The starting design is a helical minibinder of 66 residues, modelled with its second and third helices lying against a DUF3944 domain-containing protein from Cyanobacteriota.

Target sequence: MTKLTSEEISNLRSELANNPEALEALDVIEEWDGDLADAAESLATRNGIEGVENNADLRWFTEILRQCHGHICQPKYKKFRENYLPALIGVVAEFLAGSLKFKPLVAGLIATPVAIYIEKEGMENFCKSYDPNA

Starting design: NNLSEEDKKKLEELLESYSPKQKEIMKELAKELPGVARYVYRSHLKARGFSEEQIEEIVEFLMANQ

Structure prediction before any mutation:
Amino acid sequence: MTKLTSEEISNLRSELANNPEALEALDVIEEWDGDLADAAESLATRNGIEGVENNADLRWFTEILRQCHGHICQPKYKKFRENYLPALIGVVAEFLAGSLKFKPLVAGLIATPVAIYIEKEGMENFCKSYDPNA
Amino acid sequence: NNLSEEDKKKLEELLESYSPKQKEIMKELAKELPGVARYVYRSHLKARGFSEEQIEEIVEFLMANQ
């Protein structure tokens, strides 16, 4: 479970000050003591997404991350996904809305904890398992 | 076009908030990944209180003037 510290949340609010959906998502992340998976699943449930499971064997957030691997790690996103967090959120939101059919607002909310997880994990580490042709 | 002086000031403040590096990234996004660039601009304009109609006009102006 990736948990953000209060200091990390404060820094992210500053970095994402111009992104109101990200700030709303950070409020939920703070409600869950920095837990990105719990926050993402709560945001999903609050916004009517069905099938959100939170059990030890199958986490909805982990499945979303797995599906995002194939999209985010494509070569065309490489130079953008490491350099500017709002852009990474945008790449993730585009996938969630386009491929998983989330409404745009919901896509932006969910994309925030996903993008933060990826940034904290490190893009190179996150993409290792999906980069046969990079 | 339908921007008040107050709205023009808000837009200027947003554009000035981008660092030189962020401006380069946005220019490159507008060329290579226009959908992502539009998303970032829409989000930032929403934070500044622009209406949905204004956002559509401003985003297209920004995309055209990279």
């Amino acid at each position: 479970m990736t948990k953000l510290t209060s200091e990390e949340i404060s820094n992210l609010r500053s970095e994402l000050a111009n992104n109101p959906e990200a700030l709303e998502a950070l409020d939920v992340i703070e409600e869950w003591d920095g837990d990105l998976a719990d926050a993402a699943e709560s945001l999903a449930t609050r916004n009517g997404i069905e099938g959100v499971e939170n059990n030890a064997d199958l986490r909805w957030f982990t499945e979303i991350l797995r599906q995002c691997h194939g999209h985010i790690c494509q070569p065309k996103y490489k130079k953008f996904r490491e350099n500017y967090l709002p852009a990474l959120i945008g790449v993730v939101a585009e996938f969630l809305a386009g491929s998983l059919k989330f409404k745009p607002l919901v896509a932006g909310l969910i994309a925030t904890p996903v993008a933060i997880y990826i940034e904290k994990e490190g893009m190179e580490n996150f993409c290792k398992s999906y980069d046969p042709n990079a | 076009n339908n921007l008040s002086e107050e709205d023009k000031k808000k837009l200027e403040e947003l554009l000035e908030s981008y660092s030189p590096k962020q401006k380069e990234i946005m220019k490159e996004l507008a060329k290579e990944l226009p959908g992502v660039a539009r998303y970032v601009y829409r989000s930032h304009l929403k934070a500044r209180g622009f209406s949905e109609e204004q956002i559509e006009e401003i985003v297209e102006f920004l995309m055209a003037n990279q």

Along binder helix 2 and the following loop, Q22, I25 and M26 gather around target Y84, while E28, L29, E32 and L33 surround target F80. Binder helix 3 lays V36, Y39 and V40 across the target helix that includes P86 and G90. It then brings S43, H44, K46 and A47 up to the target's largely polar stretch from N18 to E21.

Every structure and outcome here is computed, and none is measured in a laboratory. Each round makes a substitution in the template, meaning the best binder so far.

## Round 1: K21R

With K21R, predicted binding is essentially unchanged from the starting design. Lysine and arginine at this helix 2 position both only graze target N83. The exchange keeps a long, positive side chain at the margin of the interface, and it is not carried forward.

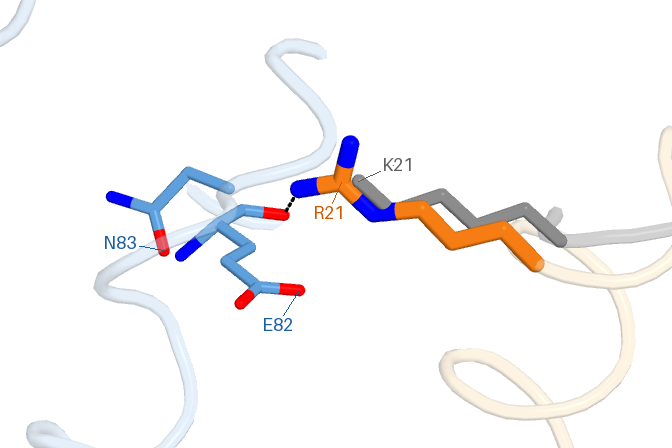
Close-up of K21R, with the old side chain in gray, the new one in orange and target E82 and N83 in blue. Only one of the repeated predictions is pictured each time, with dashes for its possible hydrogen bonds; a bond that most other predictions lack is treated as absent in the text.

## Round 2: V36Y

The predicted affinity of V36Y trails that of the template. The valine on helix 3 nestles against target A87, G90 and V91, whereas the tyrosine variant cannot be placed reliably on the target. Small target side chains let a helix approach closely, so there may be too little room for a ring. Valine stays.

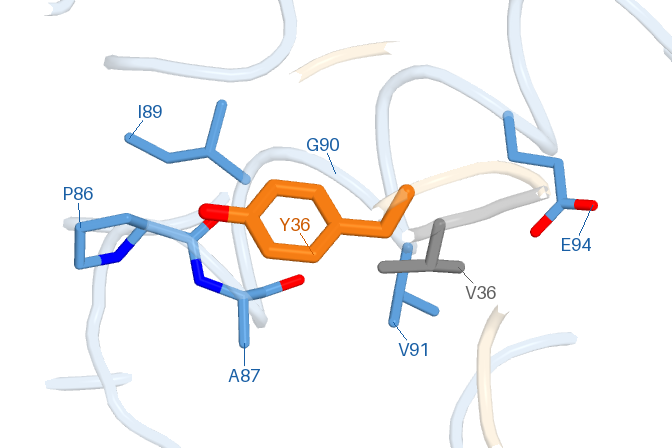
V36Y with target P86, A87, I89, G90, V91 and E94.

## Round 3: V36W

Against the target, the V36W form is predicted to perform worse than the template. Again no dependable binding arrangement emerges to compare with the valine's fit. Tyrosine and tryptophan both add considerable bulk, which suggests a size limit at this position, and valine is retained.

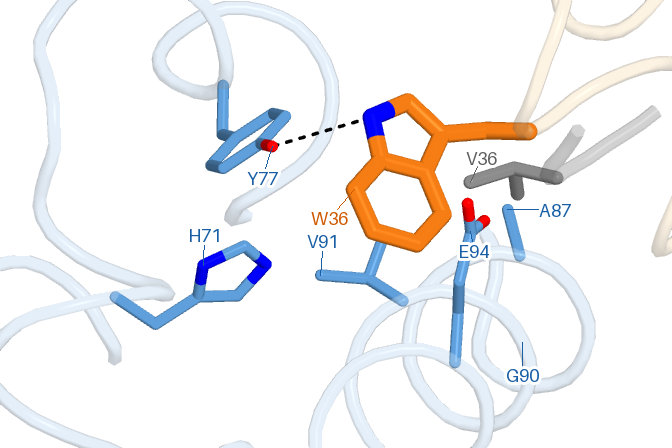
V36W with target H71, Y77, A87, G90, V91 and E94.

## Round 4: I25S

The computed effect of I25S on binding is unfavorable. The isoleucine on helix 2 rests against target N83 and Y84, but with serine the binder's placement becomes uncertain. A short, polar side chain probably cannot replace the hydrocarbon surface that covers the target's ring. Isoleucine stays.

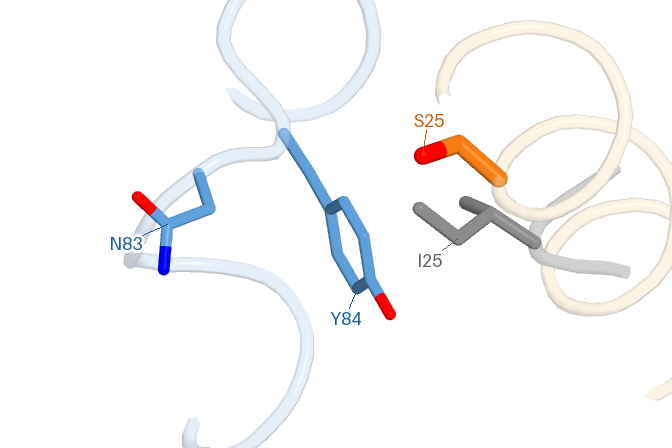
I25S beside target N83 and Y84.

## Round 5: Q22E

With Q22E, predicted binding improves on the template. The glutamine on helix 2 already leans on target Y84, and glutamate keeps that contact while adding a hydrogen bond to it. A carboxylate is a good acceptor for a tyrosine hydroxyl, which plausibly explains a gain made with almost no change of shape. Q22E enters the template.

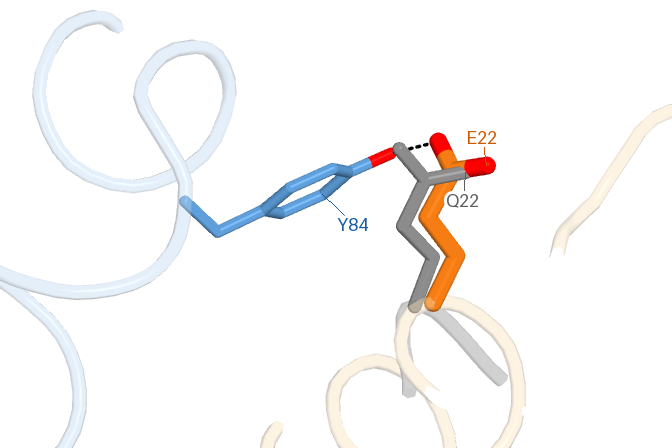
Q22E beside target Y84.

## Round 6: A64E

The expected affinity of A64E roughly equals that of the template. Neither alanine nor glutamate makes lasting contact with the target from this helix 4 position, so the added charge has no evident partner there. The substitution is set aside.

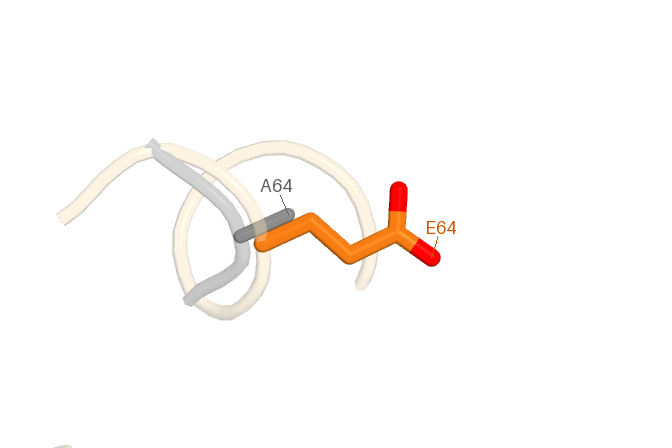
A64E, with no target residue near enough to be drawn.

## Round 7: E22F

The E22F form is predicted to perform far worse than the template. Phenylalanine cannot make the glutamate's hydrogen bond to target Y84, and the variant yields no trustworthy complex. The original glutamine also lacks that bond yet sits against the target, so the ring's bulk or lack of polarity probably adds to the cost. Glutamate stays.

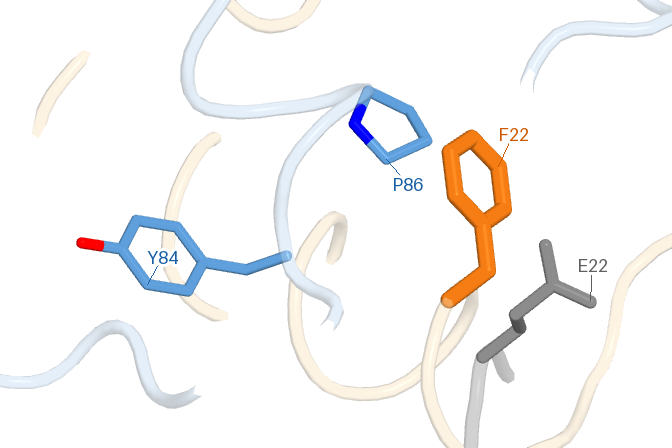
E22F with target Y84 and P86.

## Round 8: K46D

K46D has an unfavorable effect on modelled binding. The lysine on helix 3 lies against target P20 and forms a salt bridge with target E21. Aspartate keeps the proline contact but replaces the ion pair with neighboring negative charges, the likely source of the loss. Binder Y39 picks up a hydrogen bond to target E21, apparently too little to compensate, and lysine is retained.

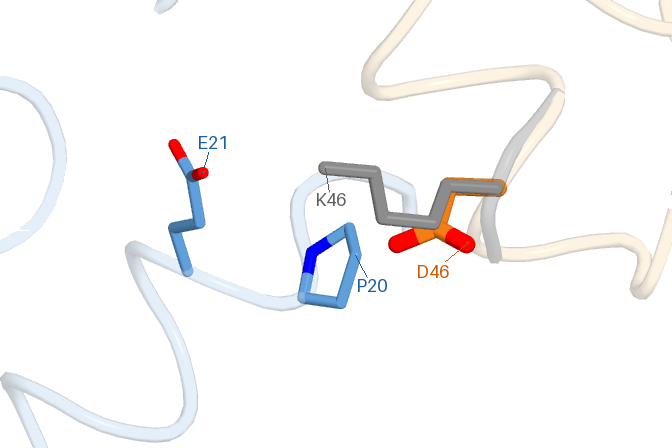
K46D with target P20 and E21.

## Round 9: Y39V

With Y39V, predicted binding deteriorates relative to the template. The tyrosine on helix 3 spreads over target I89, G90 and A93, while valine only skims G90. Binder L29 and V36 also lose their contact with target A87. The position seems to need reach as well as hydrophobic character, and tyrosine stays.

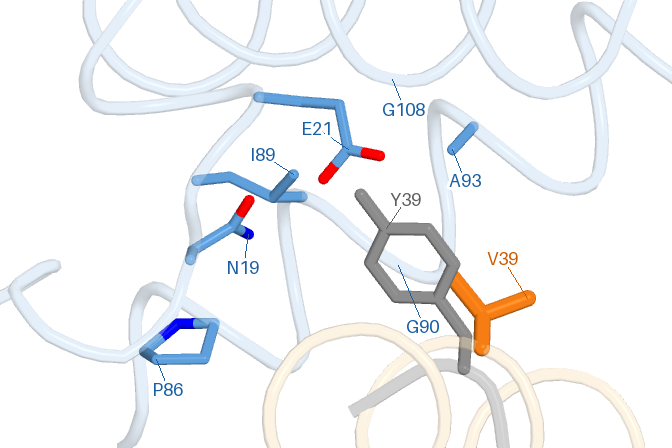
Y39V with target N19, E21, P86, I89, G90, A93 and G108.

## Round 10: H44G

The predicted affinity of H44G exceeds that of the template. In the template, this helix 3 histidine rests against target N18 without the backbone-to-backbone hydrogen bond seen in the starting design. With glycine, that bond is present.

Elsewhere, binder S17 gains a hydrogen bond to target N18, and target N19 gains a hydrogen bond from binder Y39 and contact with binder S43. Some packing is lost at binder I25, V36 and Y39. Glycine usually destabilizes a helix, but removing the ring may let this one settle better against the target loop. H44G joins Q22E in the template.

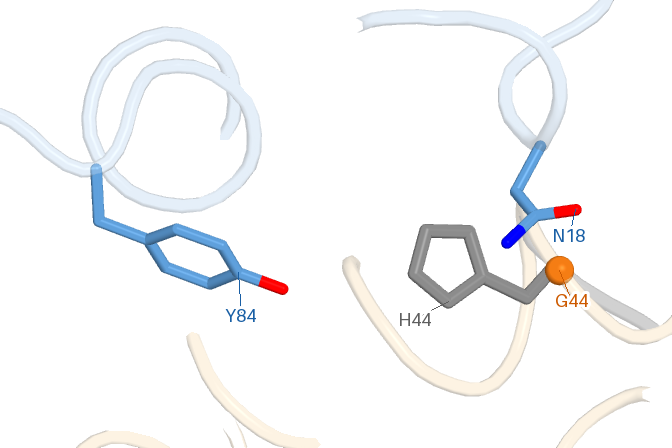
H44G with target N18 and Y84.

## Round 11: S43Q

Against the target, the S43Q form is predicted to outperform the template. The serine on helix 3 bonds to the backbone of target N18 and touches target N19. Glutamine gives up that bond, extends along target N19, P20 and E21, and hydrogen bonds to both the backbone and the side chain of E21.

Binder Y39 also bonds to target E21, and binder I25 and V36 recover contact with target N83 and G90, respectively. A longer side chain whose amide both donates and accepts hydrogen bonds appears well suited to this polar stretch. S43Q is carried forward.

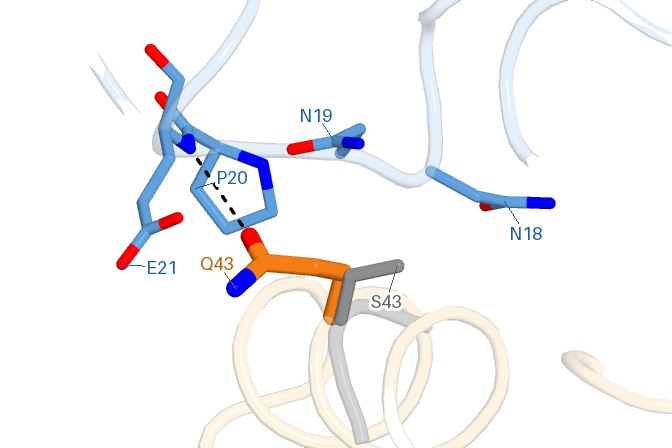
S43Q with target N18, N19, P20 and E21.

## Round 12: E28I

The computed effect of E28I on binding is about neutral. The glutamate on helix 2 forms a salt bridge with target K79 and lies against target F80, while isoleucine keeps only the F80 contact. The ion pair may be dispensable because binder E32 also pairs with target K79, or hydrophobic contact may offset its loss. The template keeps glutamate.

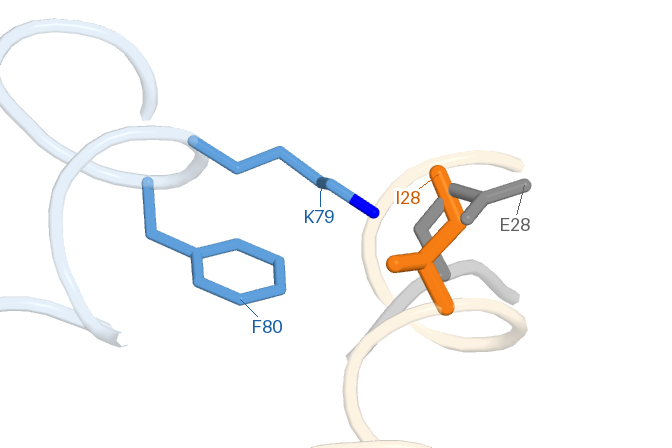
E28I with target K79 and F80.

## Round 13: E32D

With E32D, predicted binding stays about level with the template. Though shorter, aspartate at the end of helix 2 preserves both the salt bridge to target K79 and the contact with target F80. Binder I25 slips away from target N83 at no evident cost. The substitution is not adopted.

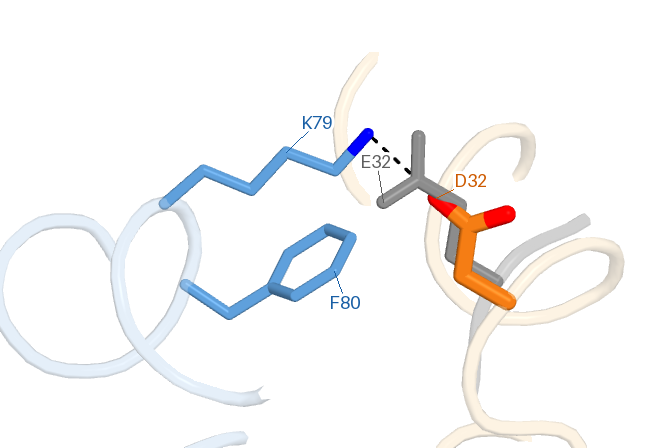
E32D with target K79 and F80.

## Round 14: G35N

The modelled affinity of G35N about matches that of the template. Glycine and asparagine at this helix 3 position each make only glancing contact with target E94. There appears to be room for the amide but little for it to do, and the template is unchanged.

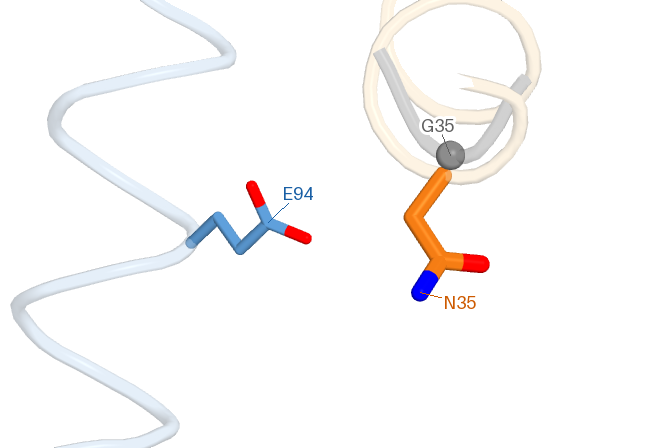
G35N beside target E94.

## Round 15: M26R

The M26R form is expected to bind less well than the template. The methionine on helix 2 by now only brushes target Y84, whereas arginine lies against it and forms a hydrogen bond. These contacts do not explain the decline, a reminder that an added bond need not improve a design. Methionine stays.

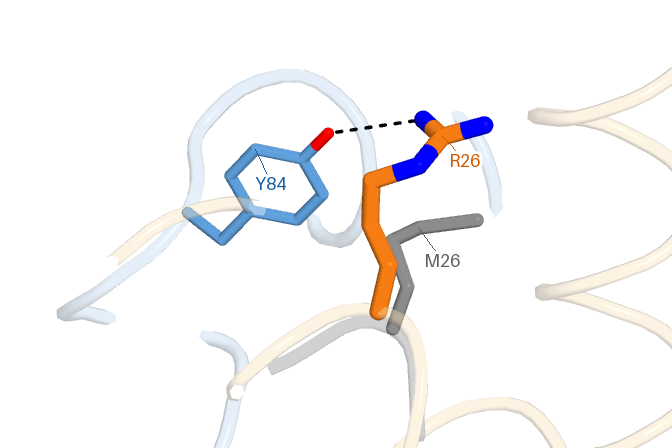
M26R beside target Y84.

## Round 16: Y18N

Y18N has an unfavorable effect on predicted binding. This tyrosine, in the loop between binder helices 1 and 2, lightly touches target N18 and Y84, and asparagine keeps only the faint Y84 contact. Binder L14 and R48 gain contacts with target N18, but binder E22 loses its hydrogen bond to target Y84. The tyrosine may therefore help indirectly by holding its neighbors in place, and it is retained.

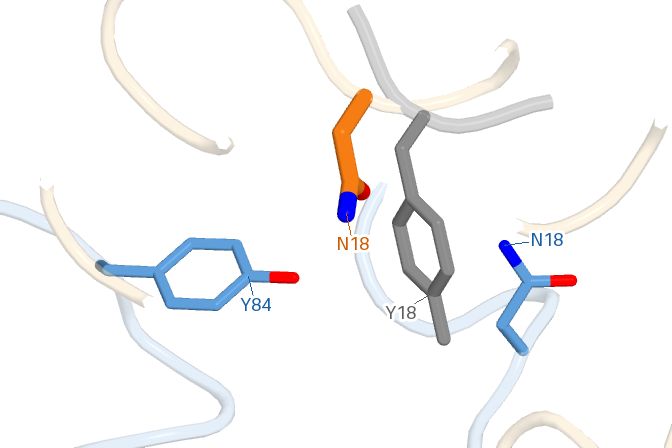
Y18N with target N18 and Y84.

## Round 17: S17Q

With S17Q, computed binding weakens relative to the template. The serine on helix 1 hydrogen bonds to target N18, while glutamine finds no stable contact. The same exchange helps at binder position 43, but here the longer side chain probably overshoots its partner. Serine stays.

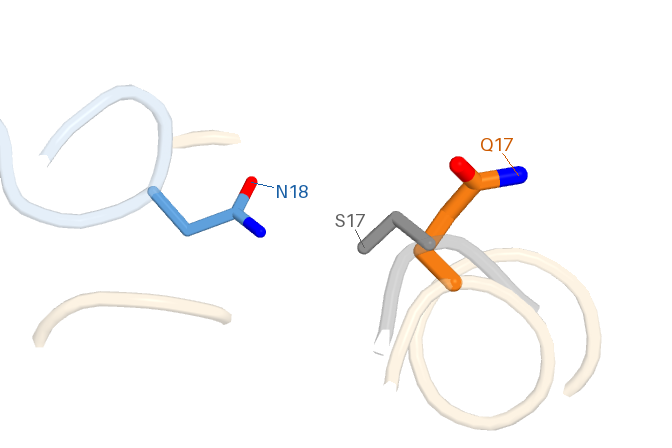
S17Q beside target N18.

## The final design and what the target favors

The best design in the series is Q22E/H44G/S43Q. It ranks far above the starting design in predicted binding, and its interface is modelled with confidence.

Final design: NNLSEEDKKKLEELLESYSPKEKEIMKELAKELPGVARYVYRQGLKARGFSEEQIEEIVEFLMANQ

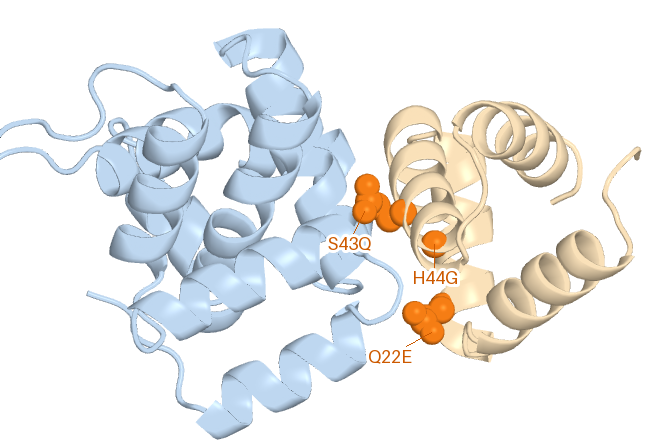
The whole final complex, with the target in pale blue, the binder in pale orange and the Q22E/H44G/S43Q substitutions as orange spheres.

Along target N18 to E21, the predictions favor hydrogen-bonding groups of matched length. The binder supplies a short serine at 17, a longer glutamine at 43 and the backbone of a glycine at 44. A positive lysine at binder position 46 complements target E21, and aspartate there is disfavored.

Around target Y84, they favor a binder with a carboxylate at 22 and a hydrophobic isoleucine at 25, supported by tyrosine at 18 and methionine at 26. Phenylalanine at 22 is the costliest substitution tried, and serine at 25, asparagine at 18 and arginine at 26 also lower predicted binding.

Against the target helix around G90, they favor a compact valine at binder position 36 and a large tyrosine at 39, arguing against enlarging the first or shrinking the second. Binder L29, L33, V40 and A47 add nonpolar contact but remain untested. Binder positions 21, 28, 32, 35 and 64 each tolerate the one alternative tried, making them the likeliest places to vary the sequence without losing predicted affinity.